A protein surface built from both strand and helix poses two chemical problems at once. Its polar groups need hydrogen-bond partners when water is displaced, and its nonpolar side chains need a cover of matching shape. The target here, a plasmid stabilization protein from Methylobacteriaceae, presents such a surface, and the binder is a nanobody. All structures and outcomes are computed rather than measured, with each change judged by how a structure prediction model rates the interface.

The target sequence is: MNKTLVFTSGAGRAFWKLPAEVQETLNQKLFLYGLTGEGDVKRLVGVNALRLRDGEYRIVFEESATALTIVAVGHRRSIYR

The starting nanobody is: QWQLVESGGGLVQAGGSLRLSCTASGFAINLVPMGWYRQTAGNEREWVAFILKNGRTVYADSVKGRFTISRDNAKNTVYLQMNSLKPEDTAVYYCAAQVFGSGTFNASNVHYWGQGTPVTVSS

Predicted structure:
């Protein structure tokens, strides 16, 4: 599985605001998930989306055969609202 | 400018071994995931093995137990040790670097590729 990461504009802006170390850790985990399927990933109820956890941070994304589309990024207390 | 140069491919009998090398220039190999893909005629490239920034290694199921990826940061070189080779391993092998993309709204992973080194495993 070799998947392209694509960020929505809002998710991209949120991602760039994270500390550089967090950006790097999340990027590595997204790469590993796209390559192997490994990661702390759960399907969200009621929507066609998944959530990847990294400590206090979350990434919400949609998965297709060719891409992971990142729709939200943030701290666990604020990412949904 | 980032460049990757593969070497070590060749013809080998089934059950044999080869060691591929990939020397990088323009960046340090321990700063990004580094790995190998392979491609047979008429097919898409498939991943084979990666070594992550922290040194963790991951392998495709088809090569687990037979292939080992490693790196030598002083030589800026990634290796793929291929043991117990099978005819199915015949392919062009590409070194790859996985770089998290540029651009604010289209940030995505970017692959840099070498030219490839052909491996033929005869029965």
């Amino acid at each position: 599985m070799n998947k392209t990461l694509v960020f929505t504009s809002g998710a991209g802006r949120a991602f760039w605001k994270l500390p550089a170390e967090v950006q790097e850790t999340l990027n590595q985990k997204l790469f590993l998930y796209g390559l192997t399927g490994e990661g702390d990933v759960k399907r969200l109820v009621g929507v066609n989306a998944l959530r990847l956890r990294d400590g206090e941070y979350r990434i919400v994304f949609e998965e297709s055969a060719t891409a992971l589309t990142i729709v939200a990024v943030g701290h666990r207390r604020s990412i949904y609202r | 400018q980032w460049q990757l140069v593969e070497s070590g491919g060749g013809l080998v009998q089934a059950g044999g071994s080869l060691r591929l090398s990939c020397t990088a220039s323009g960046f340090a190999i321990n700063l990004v995931p580094m790995g190998w893909y392979r491609q047979t005629a008429g097919n898409e490239r498939e991943w084979v093995a990666f070594i992550l920034k922290n040194g963790r290694t991951v392998y495709a199921d088809s090569v687990k137990g037979r292939f080992t990826i490693s790196r030598d940061n002083a030589k800026n070189t990634v290796y793929l040790q291929m043991n117990s080779l099978k005819p199915e391993d015949t392919a062009v092998y590409y070194c790859a670097a996985q770089v998290f993309g540029s651009g604010t709204f289209n940030a995505s992973n970017v692959h840099y590729w070498g030219q490839g080194t052909p491996v033929t495993v005869s029965s």

Residues are numbered sequentially along each chain, not by an antibody scheme. Each mutant is made from, and compared with, the best design so far, called the parent sequence. The starting nanobody cannot be placed on the target with confidence.

The first mutant carries F100L, S102R and N109S, all in CDR3, and it ranks better. A defined interface now appears. Binder L100 nestles among target F7, F15, W16 and N27, and binder R102 lies against target W16. Binder S109 rests on L5 of the target strand and makes hydrogen bonds to its backbone, including a main-chain pairing. Nonpolar burial and strand pairing plausibly anchor the loop together, though no single substitution can take the credit. All three enter the parent sequence.

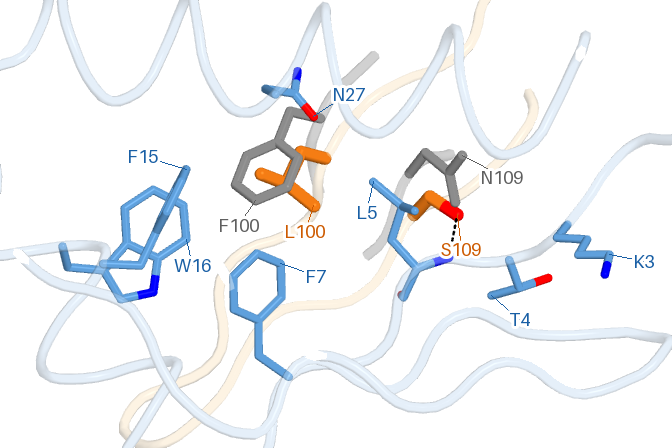
F100L and N109S are shown near target L5, F7, F15, W16 and N27, with old side chains in gray, new ones in orange and target residues in blue. Dashes in these pictures mark polar contacts in a single prediction; the discussion ignores those that don't recur across predictions.

With R56K in CDR2 and L100H in CDR3, predicted affinity falls. In the parent sequence, R56 forms a salt bridge with target E38 and L100 sits among the target's aromatic rings, but the mutant has no reliable placement. Lysine keeps the positive charge with a different geometry, while histidine brings polar nitrogens to a largely nonpolar patch. Either could be responsible.

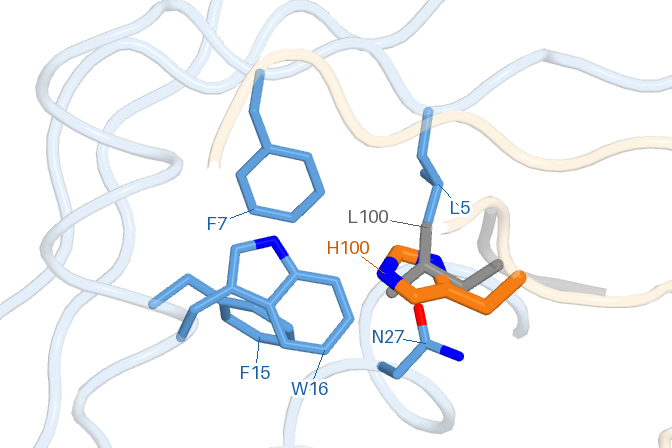
L100H is shown with target L5, F7, F15, W16 and N27.

The CDR3 pair F105N and S108N leaves the ranking about the same. Binder position 105 only grazes the target around S9, before and after. Binder N108 lies more fully against target V6 than serine does and hydrogen-bonds to the backbone of target F7, while binder A107 loses its own backbone bond to F7. The gain and loss may cancel, and the parent sequence is unchanged.

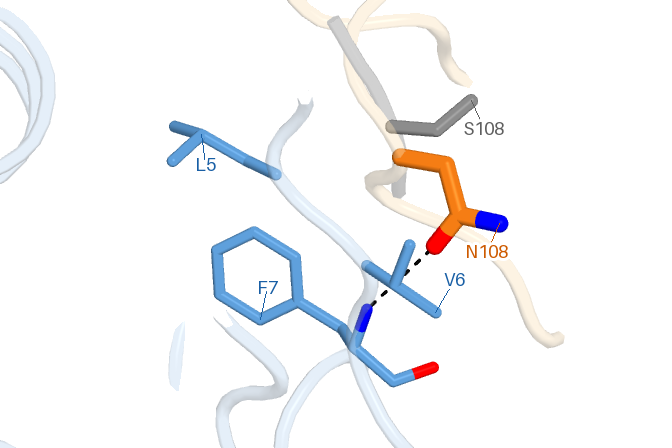
S108N is shown beside target L5, V6 and F7.

Combining L100T and A107I in CDR3 makes predicted binding weaker. Binder T100 hydrogen-bonds to target N27 but gives up leucine's aromatic contacts. Binder I107 reaches target G12 and F15 as well as F7 and W16, yet lacks alanine's backbone bond to F7. These added contacts, and a new hydrogen bond from binder R102 to target Q23, apparently do not repay the losses.

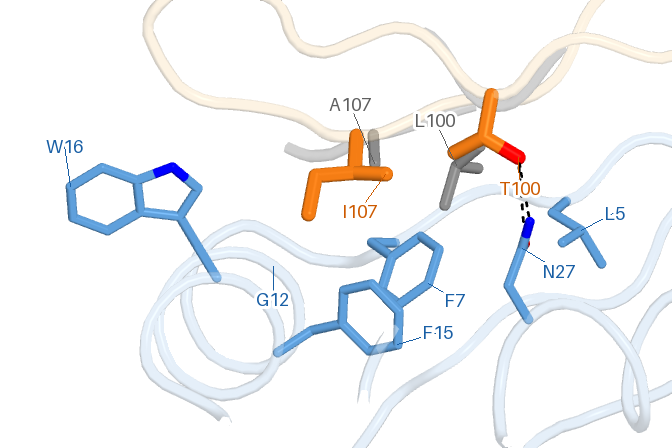
A107I and L100T are shown with target F7, G12, F15, W16 and N27.

The mutant with R56H and V58M, both in CDR2, ranks far worse. It cannot be positioned with confidence, so only the old contacts offer clues. Binder V58 just brushes target L32 and L35, while R56 pairs with target E38. Histidine is shorter than arginine and mostly neutral, so loss of that salt bridge is a reasonable suspect, although the longer methionine may also fit poorly.

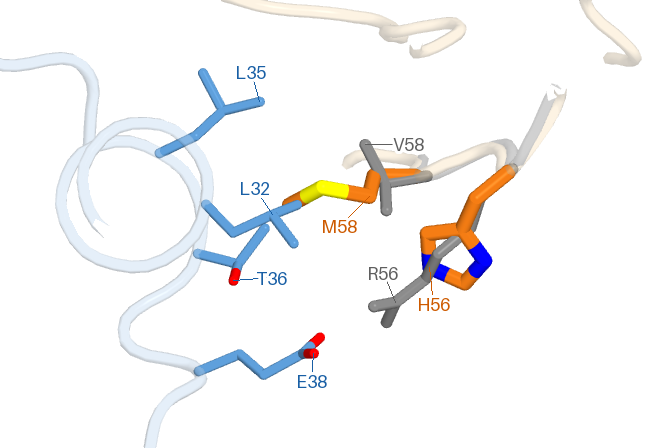
V58M and R56H are laid onto the earlier design's pose, near target L32, L35, T36 and E38.

With Q98R and A107L in CDR3, predicted affinity rises. Binder R98 keeps glutamine's contact with target F31 and adds a hydrogen bond to target N27, a turn away on the same helix. Binder L107 extends to target F15 while retaining F7, W16 and the backbone bond to F7. Leucine branches farther from the main chain than isoleucine, which may let it fill space without disturbing that bond. Elsewhere, binder W47 meets target M1, binder N106 bonds to the backbone of target S9, and binder L100 leaves target W16. Both substitutions are carried forward.

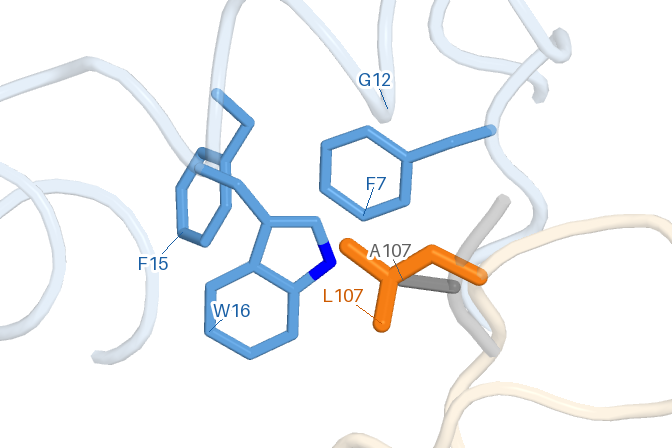
A107L is shown among target F7, G12, F15 and W16.

Three CDR3 substitutions, R98H, L107I and S109E, give far weaker predicted binding. Binder H98 still engages target N27 and F31, but I107 loses its main-chain pairing with target F7, and E109 loses the equivalent pairing with target L5, though it keeps another bond to that backbone. Binder W47, N106 and S108 also shed contacts, while K53 gains a bond to target Q28 and L100 gains contact with target F7. The pattern suggests that the loop is loosening from the target strand.

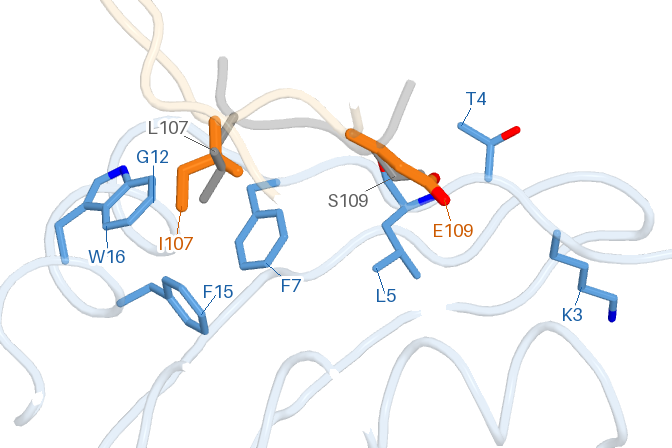
L107I and S109E are shown with target K3, T4, L5, F7, F15 and W16.

When K53R in CDR2 joins R98S and L100N in CDR3, predicted affinity falls sharply. No dependable complex emerges. In the parent sequence, K53 forms a salt bridge with target E24, R98 spans target N27 and F31, and L100 touches target L5, F15 and N27. Arginine preserves the charge at 53, so the short serine and polar asparagine seem likelier causes.

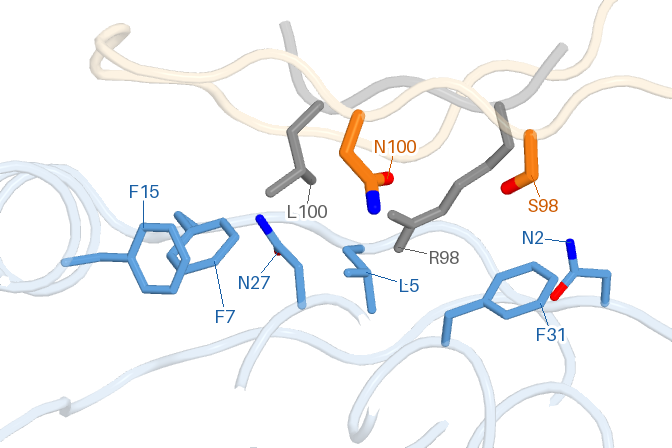
L100N and R98S are shown near target L5, F7, F15, N27 and F31.

R98L together with L100N ranks far worse. The placement is again uncertain, this time with binder K53 untouched. Leucine cannot supply arginine's side-chain hydrogen bond to target N27, and asparagine is probably a poor cover for target L5 and F15.

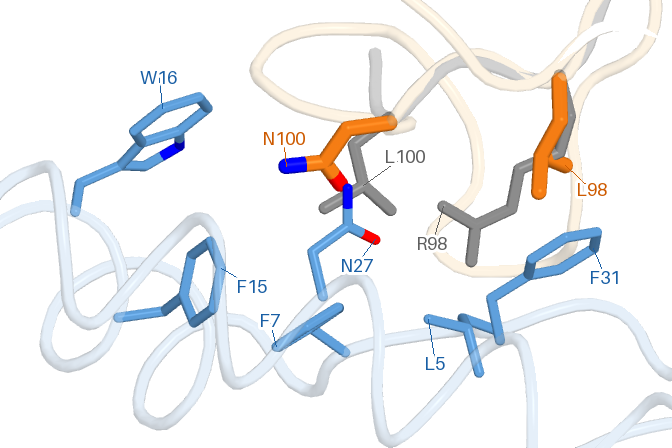
L100N and R98L are laid onto the earlier design's pose, beside target L5, F15, N27 and F31.

For L100V with L107I, predicted binding is much weaker. Binder V100 makes only glancing contact with target N27. Binder I107 leaves target F7, F15 and W16 altogether, backbone bond included, and merely skims L5 and N27. Binder K53, N106 and S108 lose contacts too. Both new residues are hydrophobic but branch at the beta carbon, suggesting that shape matters here as well as oiliness.

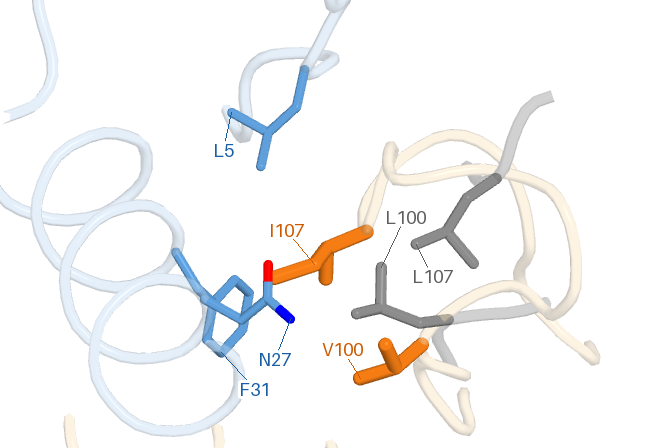
L107I and L100V are shown near target L5, N27 and F31, with the old binder laid onto the new pose.

F50S in CDR2 and L100M in CDR3 produce a mutant that ranks worse. The ring of binder F50 covers F31 and L35 on the target helix, which serine can hardly reach. Binder M100 keeps target L5 and N27 but trades F15 for F7. In the framework, Y37 loses a hydrogen bond to target N2 and W47 parts from target M1. Uncovering the helix is a plausible cost, though methionine may contribute.

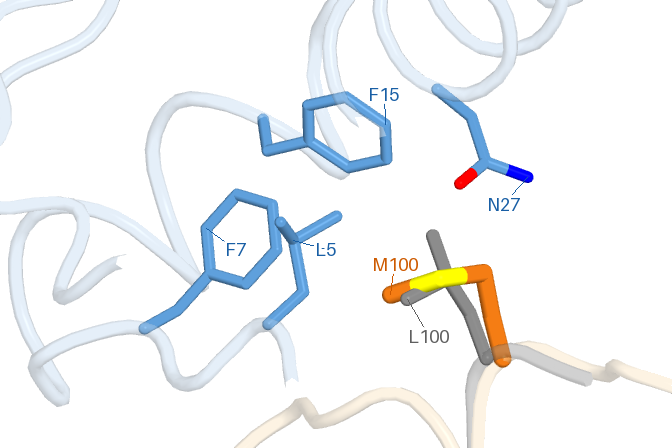
L100M is shown with target L5, F7, F15 and N27.

With F105E and S108R in CDR3, predicted binding is stronger. The contacts do not explain why: binder position 105 has no steady partner in either form, and position 108 lies against target V6 in both. The two substitutions join the parent sequence.

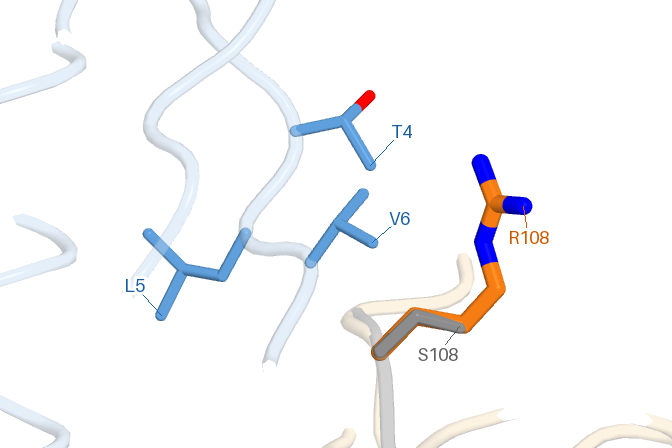
S108R is shown beside target T4, L5 and V6.

Introducing R98L and R108H makes predicted affinity fall. Binder L98 still touches target F31, and H108 still touches target V6, but the hydrogen bond from position 98 to target N27 is gone. That fits a role for a polar tip at 98, although the mutant also removes two positive charges, and these effects cannot be separated.

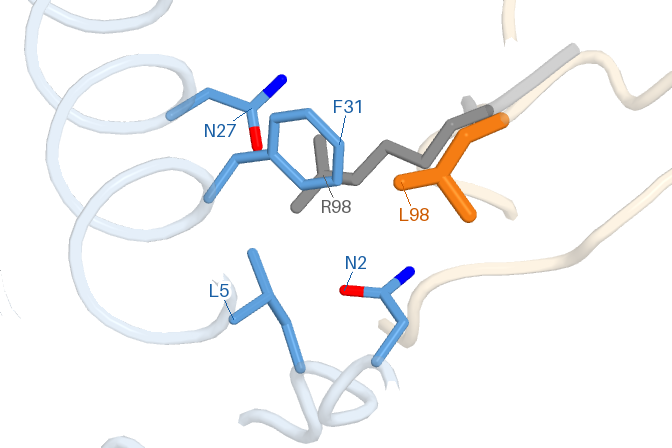
R98L is shown near target N2, L5, N27 and F31.

A mutant with one aromatic substitution in each CDR, P33W, K53Y and L107W, ranks far worse. Binder W33 adds target N27 and Q28 to proline's contact with F31. Binder Y53 stays against target E24 but cannot form the salt bridge. Binder W107 keeps its backbone bond while exchanging target F15 for G12, and L100 loses target L5. The extra bulk apparently fails to make up for the lost charge pair and altered fit.

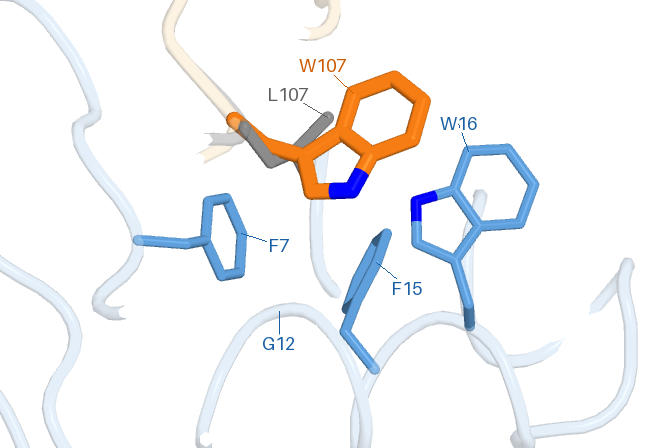
L107W is shown among target F7, G12, F15 and W16.

R98Q and L100F restore two starting residues alongside L107P, and predicted affinity falls steeply. Binder Q98 stays on target F31 but hydrogen-bonds to N2 instead of N27, and F100 trades target L5 for W16. Binder P107 swaps target F15 for G12 and retains a backbone bond to F7, presumably through its carbonyl, since proline has no amide hydrogen. The interface remains well populated, so the contacts only partly explain the size of the drop.

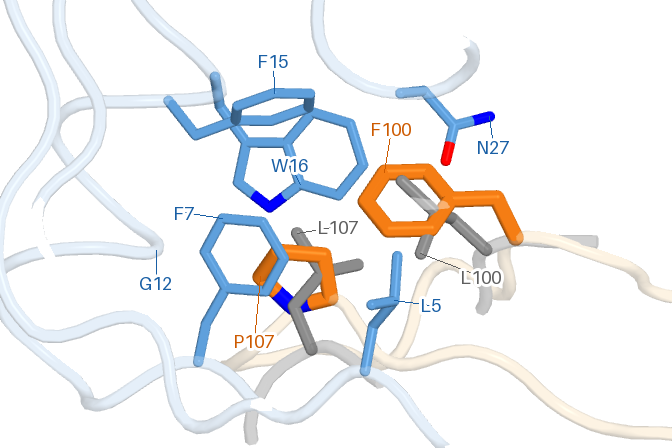
L107P and L100F are shown with target L5, F7, G12, F15, W16 and N27.

V32Y in CDR1 with H111L in CDR3 ranks better. Binder position 32 has no lasting target contact either way. Binder L111 only brushes target N2, to which histidine hydrogen-bonds, and L100 loses touch with target L5. Nothing in these contacts accounts for the gain, which might instead involve loop conformation. Both substitutions are kept.

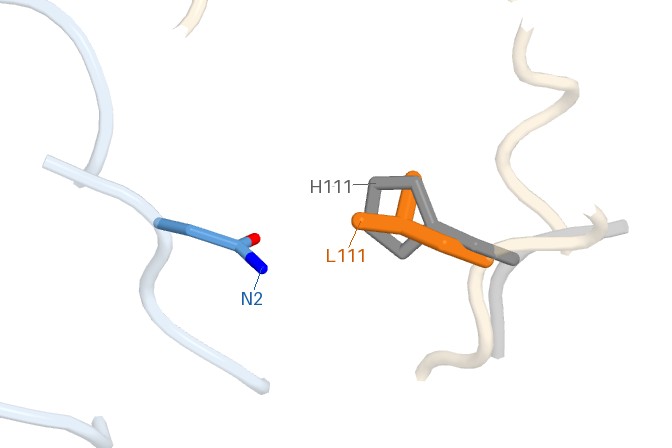
H111L is shown beside target N2.

With F50L in CDR2 and N106Y and L107H in CDR3, predicted binding is far weaker. Binder L50 reaches target F31 but no longer L35. Binder Y106 leans on target W16 in place of asparagine's hydrogen bond to the F7 backbone. Binder H107 keeps its main-chain pairing but loses leucine's side-chain contacts with target F7 and F15. Poorer nonpolar coverage in two places, together with the lost bond, probably underlies the result.

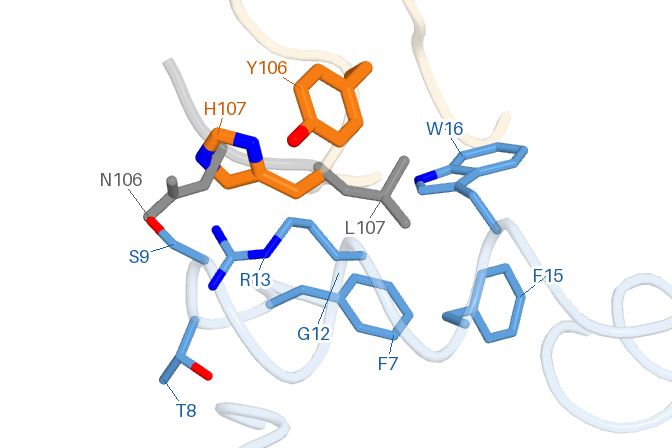
L107H and N106Y are shown near target F7, S9, G12, F15 and W16.

The best design overall carries V32Y, Q98R, F100L, S102R, F105E, A107L, S108R, N109S and H111L. It ranks far better than the start, and its interface is predicted with confidence.

Its sequence is: QWQLVESGGGLVQAGGSLRLSCTASGFAINLYPMGWYRQTAGNEREWVAFILKNGRTVYADSVKGRFTISRDNAKNTVYLQMNSLKPEDTAVYYCAARVLGRGTENLRSVLYWGQGTPVTVSS

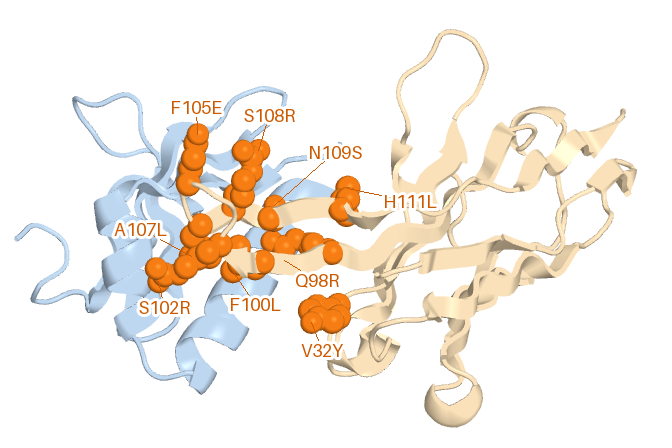
The whole final complex is shown with the target in pale blue, the binder in pale orange and the side chains that differ from the start as orange spheres.

The predictions favor a binder whose CDR3 pairs with the target strand while covering the neighboring aromatic patch. Binder S109 and L107 pair main chain to main chain with target L5 and F7, supported by N106 bonding to the F7 backbone and R108 lying on target V6. Leucine is the favored side chain at both 100 and 107, where the two converge on target F15.

Along the target helix, the favored arrangement is a nonpolar center with polar partners around it. Binder P33, W47, F50, L52 and V58 together cover the face bearing target F31, L32 and L35, while framework Y37 and W47 meet the target's N-terminus. The long, polar-tipped R98 of the binder touches target F31 and hydrogen-bonds to N27, and the positive K53 and R56 pair with target E24 and E38.

The predictions argue against polar or beta-branched residues at binder position 100, and against isoleucine at 107, which lacks the backbone bond in every mutant that carries it. They also disfavor mutants that shrink F50 or give up the positive charge at 53, 56 or 98. Because every mutant combines substitutions, these preferences are inferences from patterns, and the gains involving positions 32, 105, 108 and 111 remain unexplained by direct contact.